The target was the spike base protein of the RCAP_Rcc01079 family, from Alphaproteobacteria.

Target sequence: MKDKAIHISRHNGSPGENLWPITPSDDADLAFVTRGLYVGGDGDLMVIPWNGGELGDPVPIVGVLAGSLLPFRVARVLATGTTATNIVGID

Starting antibody Fv, numbered sequentially along each chain: VH: EVKLEESGGGLVQPGGSMKLSCAASGFDFSKHKMDWVRQSPEKGLEWVAEIKSKLRNYATNYAESVKGRFTISRDDSRSVVYLQMNNLKPEDTGIYYCTGNSFNYWGQGTTLTVSS VL: DIVLTQSPASLAVSLGQRATISCRASESINQEAISYLNWFQQKAGQPPKFLIYAASILKSGVPARFSGSGSGTDFSLIIHPVEEDDTAVYFCQQTYSLPVTFGGGTKLEIK

Predicted structure:
């Protein structure tokens, strides 16, 4: 299992206490800015990062491994460009 | 509409070989890992193998019970995943499911019977 | 290998009542706040259907009468109220480490 451990084991922030399902949307922000994302079904993510009160440009994260915990502050997960599934927000 | 359709199962003698195919449609096949899972009354659901996407270099992993005998492969241009099974044993008997995107999509299964 | 032990092996529940199915992992399947525990439903003659991921999050389209709970090693699937359509075998699955493993299944019947 060579590649999976890199994404699963490398979280730098505190674990969140609240989990919610994320439905990707091109036109709606998440109810909360995340402290992390769990990705159960592998694929690509298209996200808008949170940068202190301003929404940035969409950023692709390609080839995300199933079971990945990504320590990103994200304001939106776009439907266009997202093929990953079972996405959980952590705050 | 996602669809996975397995084929190639049947009756085979111990020590024989069989190749299963799974045709996929309705999702971006090349972006997702594919797995084979088998089911028997004796062992229940048993994961067999996975093959990752092209971005993950088609990396594969196998259950210990099939390692060295089974080979998972895929053809992204045809949206097909395969399972080559060699040196088959009676304990390999079961329904073989093709599943995609970390178990989000399942086919109907194809039955393999390994018996004299 | 991580062994998942389900209990009971079978149960019969009256319409409208509560069904509770347990799954115990032989070691913790958590990483931080995430439990790598999924639940599947399998009706006779059909493949498994994905119900719950991360122990408690329902797949889209799964009725709210299904719920999952637990963390670490002890998990439950709860169906309340039970309906006729819920007759099936239910499996837990861990994806924390390879090999991916499943529980032995729990057969739910509606009496």

All structures and binding effects here were computed predictions, not measurements.

With light-chain E32S, the first candidate was predicted to bind far less tightly than the starting design. Glu32, in CDR-L1, had no steady contact with the target, yet the serine version could not be placed reliably. The contacts did not explain this.

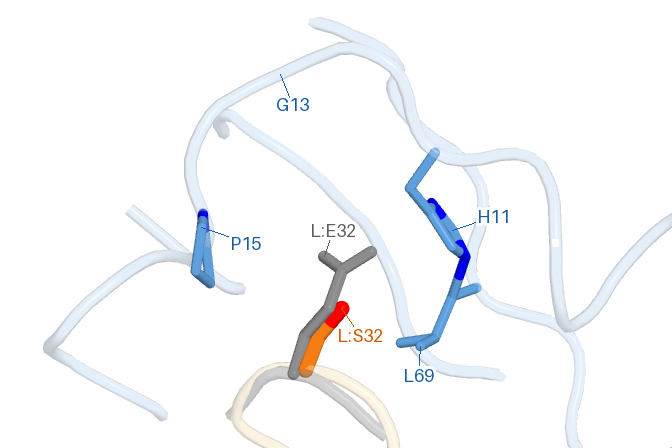
Light-chain E32S overlaid on the earlier pose near target His11, Gly13, Pro15 and Leu69, with the old side chain gray, the new one orange and the target blue. These views use one predicted model apiece and draw its polar contacts as dashes; the discussion ignores those that don't recur across predictions.

For heavy-chain D28R + light-chain I34Y, the predicted binding outlook was strongly negative, and the binding mode was uncertain. Asp28 in CDR-H1 had only grazed target Thr83, whereas Ile34 in CDR-L1 had nestled against target Leu19, Tyr38, Leu69 and Ile90. Tyrosine may have been too bulky for that hydrophobic patch, but the charge reversal could also have been responsible.

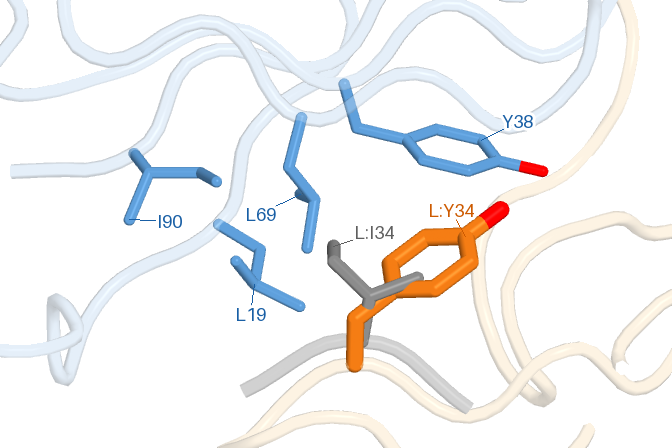
Light-chain I34Y overlaid on the earlier pose, with target Leu19, Tyr38, Leu69 and Ile90.

Modelling placed light-chain Y53S far below the best design so far, still the starting one. Although a framework residue, Tyr53 had rested against target Asn86 and Val88. Serine probably could not cover that surface, and no dependable complex emerged.

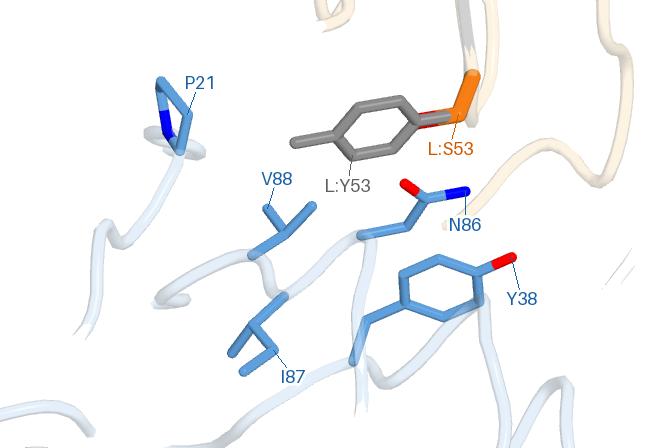
Light-chain Y53S overlaid on the earlier pose, with target Pro21, Tyr38, Asn86, Ile87 and Val88.

With heavy-chain K33R + light-chain Y53R, predicted binding was again much weaker, with no trustworthy pose. Lys33 in CDR-H1 had lain against target Asp42 and hydrogen-bonded to it through its own backbone. Arginine kept that charge, while at light-chain 53 it put a charge where the ring had met target Val88. Losing the ring was a plausible cause, though the substitutions were not separated.

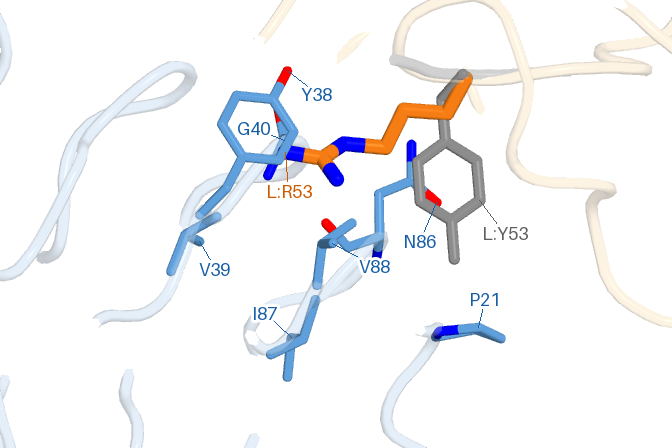
Light-chain Y53R overlaid on the earlier pose, with target Pro21, Tyr38 to Gly40 and Asn86 to Val88.

The computed outlook for light-chain A33F was neutral. Ala33 in CDR-L1 had just brushed target Leu19, and phenylalanine lay against target Pro15, Gly16 and Glu17 instead. That fairly polar stretch perhaps offered a ring little reward, and alanine stayed.

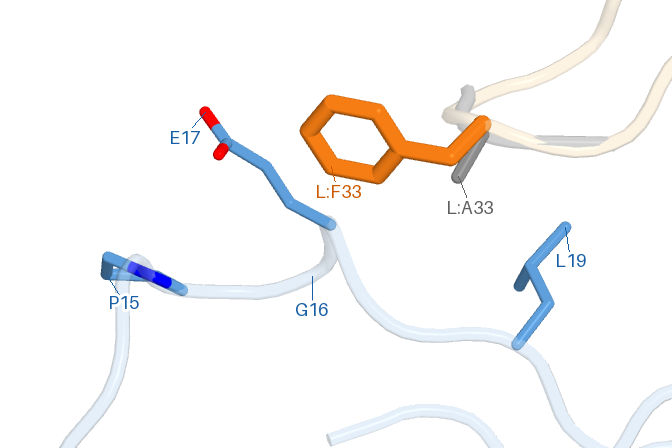
Light-chain A33F with target Pro15, Gly16, Glu17 and Leu19.

Heavy-chain S102Y came out far below the best design so far in the predictions. Ser102 in CDR-H3 had sat at the edge of contact with target Gly40, Gly41, Asp42 and Ala66. There was probably no room for a ring so near the target's backbone, and the model found no reliable placement.

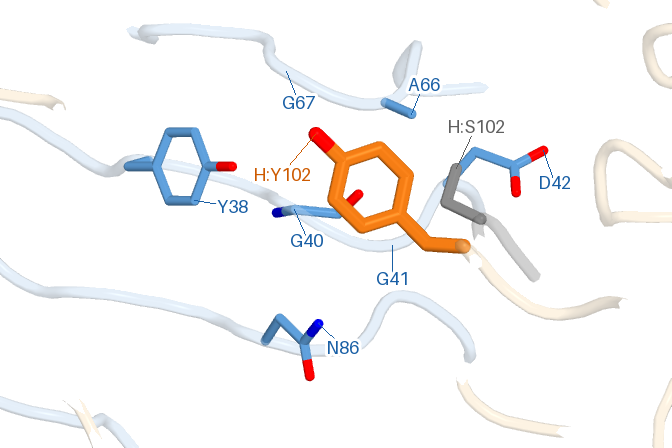
Heavy-chain S102Y overlaid on the earlier pose, with target Tyr38, Gly40 to Asp42, Ala66, Gly67 and Asn86.

With heavy-chain S102D + light-chain L98R, the binder was expected to bind about as tightly as before. Asp102 pressed against target Gly41 and Ala66 and hydrogen-bonded to the backbone of target Asp42, but also brought two negative charges together. Heavy-chain Lys31 and Lys33 lost their packing against target Thr83 and Asp42, respectively. Position 98 in CDR-L3 made no steady contact either way. Gains and costs may have cancelled, and neither substitution was kept.

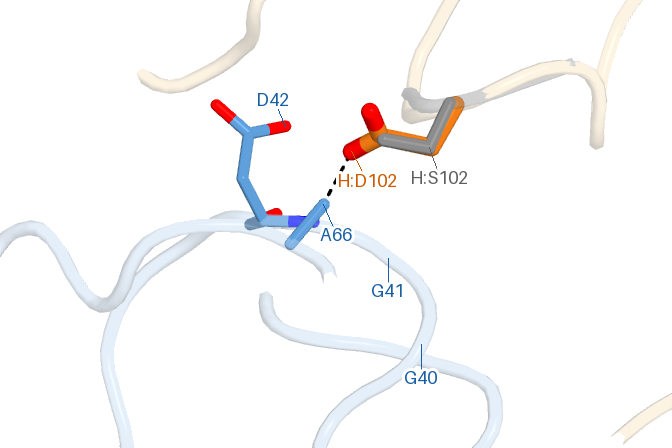
Heavy-chain S102D with target Gly40, Gly41, Asp42 and Ala66.

The predicted outlook for heavy-chain N101K was sharply negative, with no convincing pose. Asn101 in CDR-H3 had touched target Gly41 and Thr85 and hydrogen-bonded to Thr85 and to both the side chain and backbone of Asp42. A short amide can donate and accept hydrogen bonds. The longer lysine only donates, and presumably could not rebuild that network despite the nearby acid.

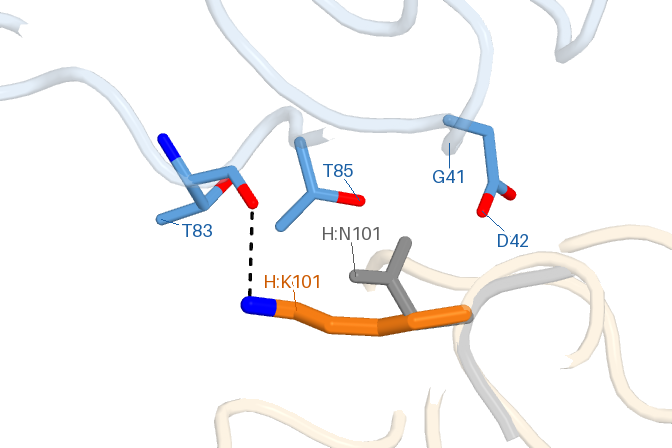
Heavy-chain N101K with target Gly41, Asp42, Thr83 and Thr85.

Modelling put light-chain Y36I well below the best design so far, a large drop. Tyr36 in CDR-L1 had lain against target Tyr38 and Gly67 and hydrogen-bonded to the Gly67 backbone. Isoleucine, shorter and without a hydroxyl, kept only the Tyr38 contact. Light-chain Ile34 also lost target Leu69, and heavy-chain Lys31 lost target Thr83, suggesting a wider loosening.

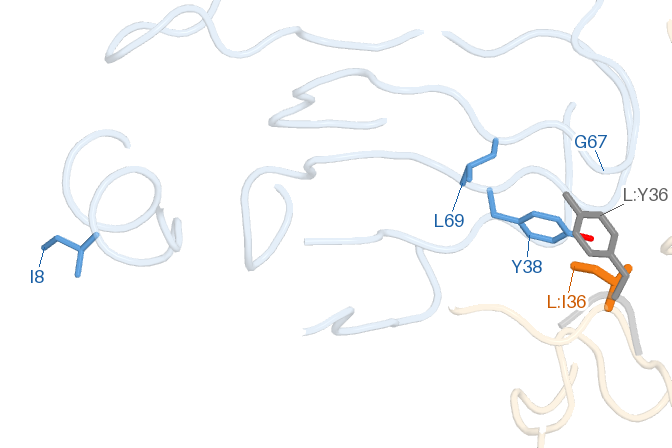
Light-chain Y36I with target Ile8, Tyr38, Gly67 and Leu69.

With heavy-chain N104D + light-chain Y36W, computed binding was far weaker and the pose unresolved. Asn104 in CDR-H3 had hydrogen-bonded to target Thr85, and aspartate cannot donate as the amide can. Tryptophan was aromatic but lacked the hydroxyl suited to reaching target Gly67. Either change could have done the damage.

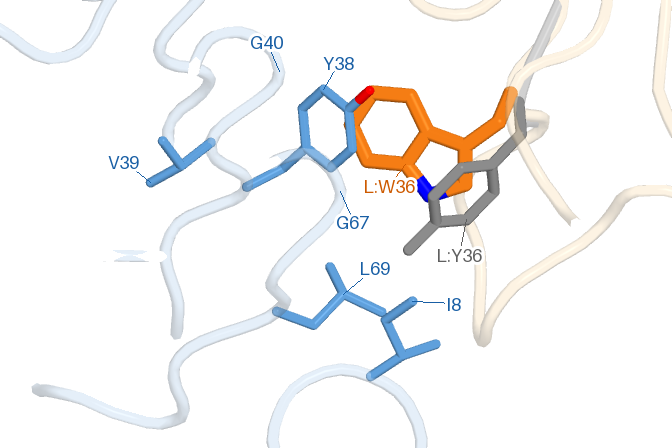
Light-chain Y36W overlaid on the earlier pose, with target Ile8, Tyr38 to Gly40, Gly67 and Leu69.

For light-chain I57F, the predicted outlook was positive, and this became the best design so far. Ile57 in CDR-L2 had reached only target Pro21, while phenylalanine spread across Leu19, Trp20, Pro21 and Val88. Covering more of this hydrophobic strand surface likely explained the gain. Light-chain Ala33 also settled against target Leu19, and heavy-chain Ser102 gained a hydrogen bond to target Asp42, although heavy-chain Asn101 lost target Gly41.

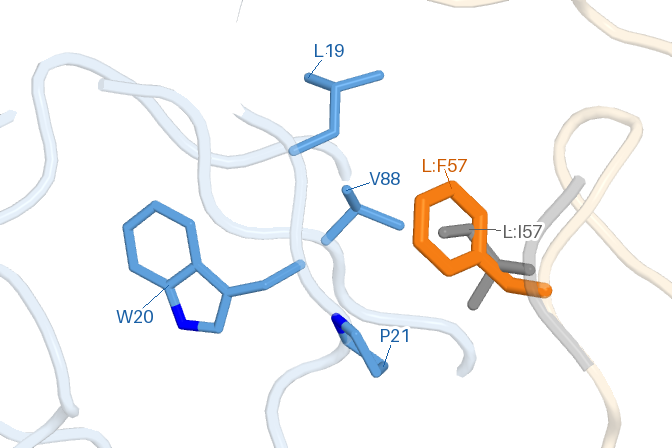
Light-chain I57F with target Leu19, Trp20, Pro21 and Val88.

Light-chain Y36S, made on that Phe57 design, ranked below it in predicted binding. Serine hydrogen-bonded to target Tyr38 but gave up the ring's packing and the bond to target Gly67. Light-chain Glu32 picked up target Leu69 as Ile34 lost it, and light-chain Ala33 lost target Leu19. A hydroxyl without the ring's reach was apparently not enough.

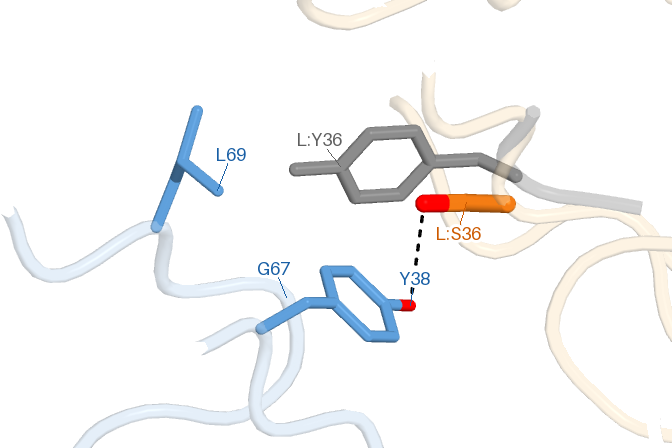
Light-chain Y36S with target Tyr38, Gly67 and Leu69.

With heavy-chain R56F, the binder was predicted to bind less tightly. Arg56 in CDR-H2 had lain along target Leu65 and hydrogen-bonded to the backbone of target Gly63. Phenylalanine touched both but could not make the bond, which suggested that packing alone was insufficient on this loop.

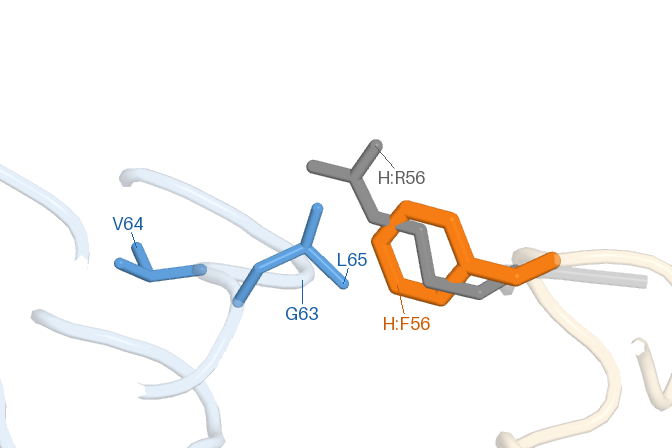
Heavy-chain R56F with target Gly63, Val64 and Leu65.

The modelled outlook for light-chain K59W was neutral, so it was not kept. Lys59 in CDR-L2 had hydrogen-bonded to target Asn86, and tryptophan traded that for packing against Thr85 and Asn86, seemingly an even exchange. Heavy-chain Asn101 regained target Gly41, and heavy-chain Ser102 switched its hydrogen bond from target Asp42 to the Gly40 backbone.

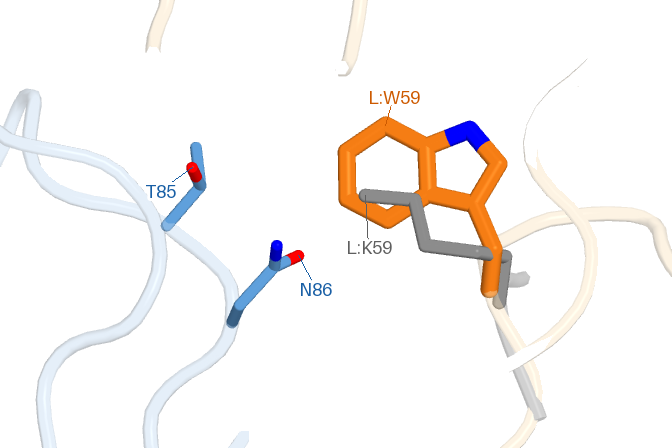
Light-chain K59W with target Thr85 and Asn86.

The predictions placed light-chain F57S far below the best design so far, without a credible pose. A small polar side chain presumably left target Leu19, Trp20, Pro21 and Val88 uncovered. Together with the isoleucine result, this pointed to a preference for hydrophobic bulk.

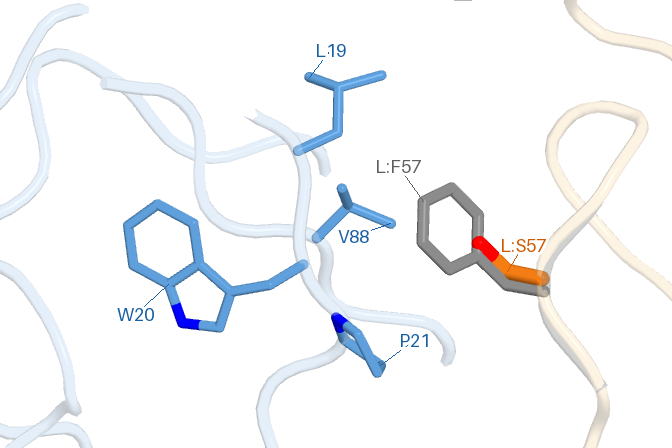
Light-chain F57S overlaid on the earlier pose, with target Leu19, Trp20, Pro21 and Val88.

With light-chain K59Q, the binder was expected to bind more tightly, and the substitution joined Phe57. Glutamine kept the hydrogen bond to target Asn86, and light-chain Ala54 came against target Tyr38. Heavy-chain Asn101 and Ser102 shifted as they had with tryptophan, so those shifts alone were an unlikely explanation. Keeping the bond with a neutral amide may have suited the uncharged asparagine better.

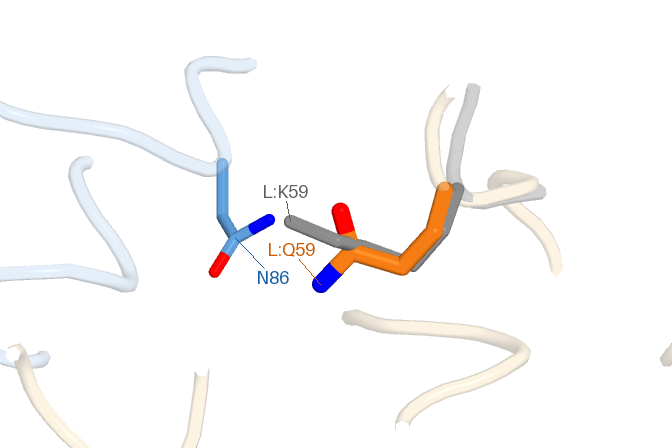
Light-chain K59Q with target Asn86.

For heavy-chain S102A + light-chain Q31R, the predicted outlook was positive, and both were carried forward. Alanine gave up serine's hydrogen bond to the target Gly40 backbone and only skimmed target Gly40, Gly41, Asp42 and Ala66. Arg31 in CDR-L1 leaned on target Leu69 as glutamine had, and neighbouring Glu32 now joined it. The contacts did not clearly explain the gain, and neither substitution could be credited alone.

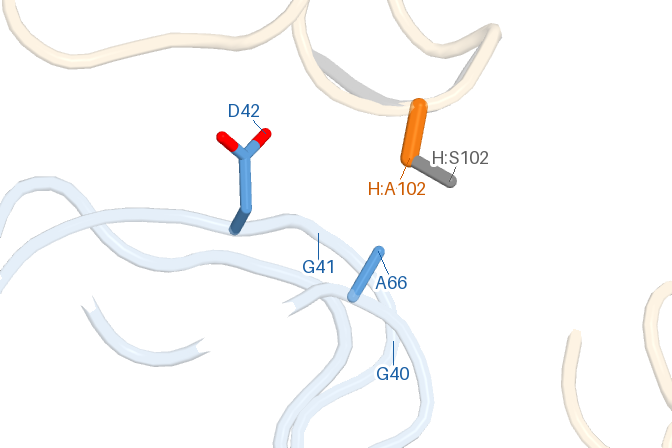
Heavy-chain S102A with target Gly40, Gly41, Asp42 and Ala66.

That candidate was the best overall, carrying heavy-chain S102A and light-chain Q31R + I57F + K59Q. It was predicted to bind far better than the starting design, with a confidently modelled interface.

Final sequence: VH: EVKLEESGGGLVQPGGSMKLSCAASGFDFSKHKMDWVRQSPEKGLEWVAEIKSKLRNYATNYAESVKGRFTISRDDSRSVVYLQMNNLKPEDTGIYYCTGNAFNYWGQGTTLTVSS VL: DIVLTQSPASLAVSLGQRATISCRASESINREAISYLNWFQQKAGQPPKFLIYAASFLQSGVPARFSGSGSGTDFSLIIHPVEEDDTAVYFCQQTYSLPVTFGGGTKLEIK

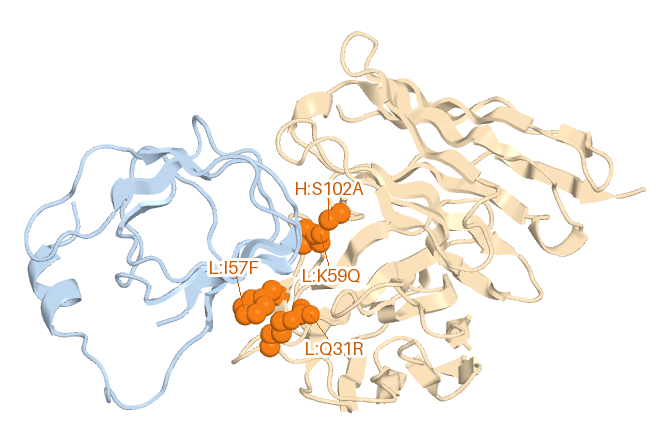
The whole final complex, with the target pale blue, the binder pale orange and the substituted side chains as orange spheres.

Against this target, the predictions favored hydrophobic cover from the light chain. That meant phenylalanine at 57 over target Leu19, Trp20, Pro21 and Val88, tyrosine at 53 against target Asn86 and Val88, and tyrosine at 36 against target Tyr38 and Gly67, where it also supplied a hydrogen bond. Light-chain Ile34 held the patch around target Leu69 in every leading design, and a neutral amide at light-chain 59 did best beside target Asn86.

On the heavy chain, the predictions favored precise polar contacts with the target's loops: Asn101 bonding to Asp42 and Thr85, and Arg56 to the Gly63 backbone, with a small residue at 102. Heavy-chain Lys31 kept its salt bridge to target Asp44, and heavy-chain His32, Lys33 and Asn104 kept their hydrogen bonds, though none was tested alone. The predictions argued against shrinking the light-chain aromatics, putting a ring at heavy-chain 102, or giving up the hydrogen bonds at heavy-chain 56 and 101. Light-chain Glu32 was also best left alone, even though it began with no steady contact.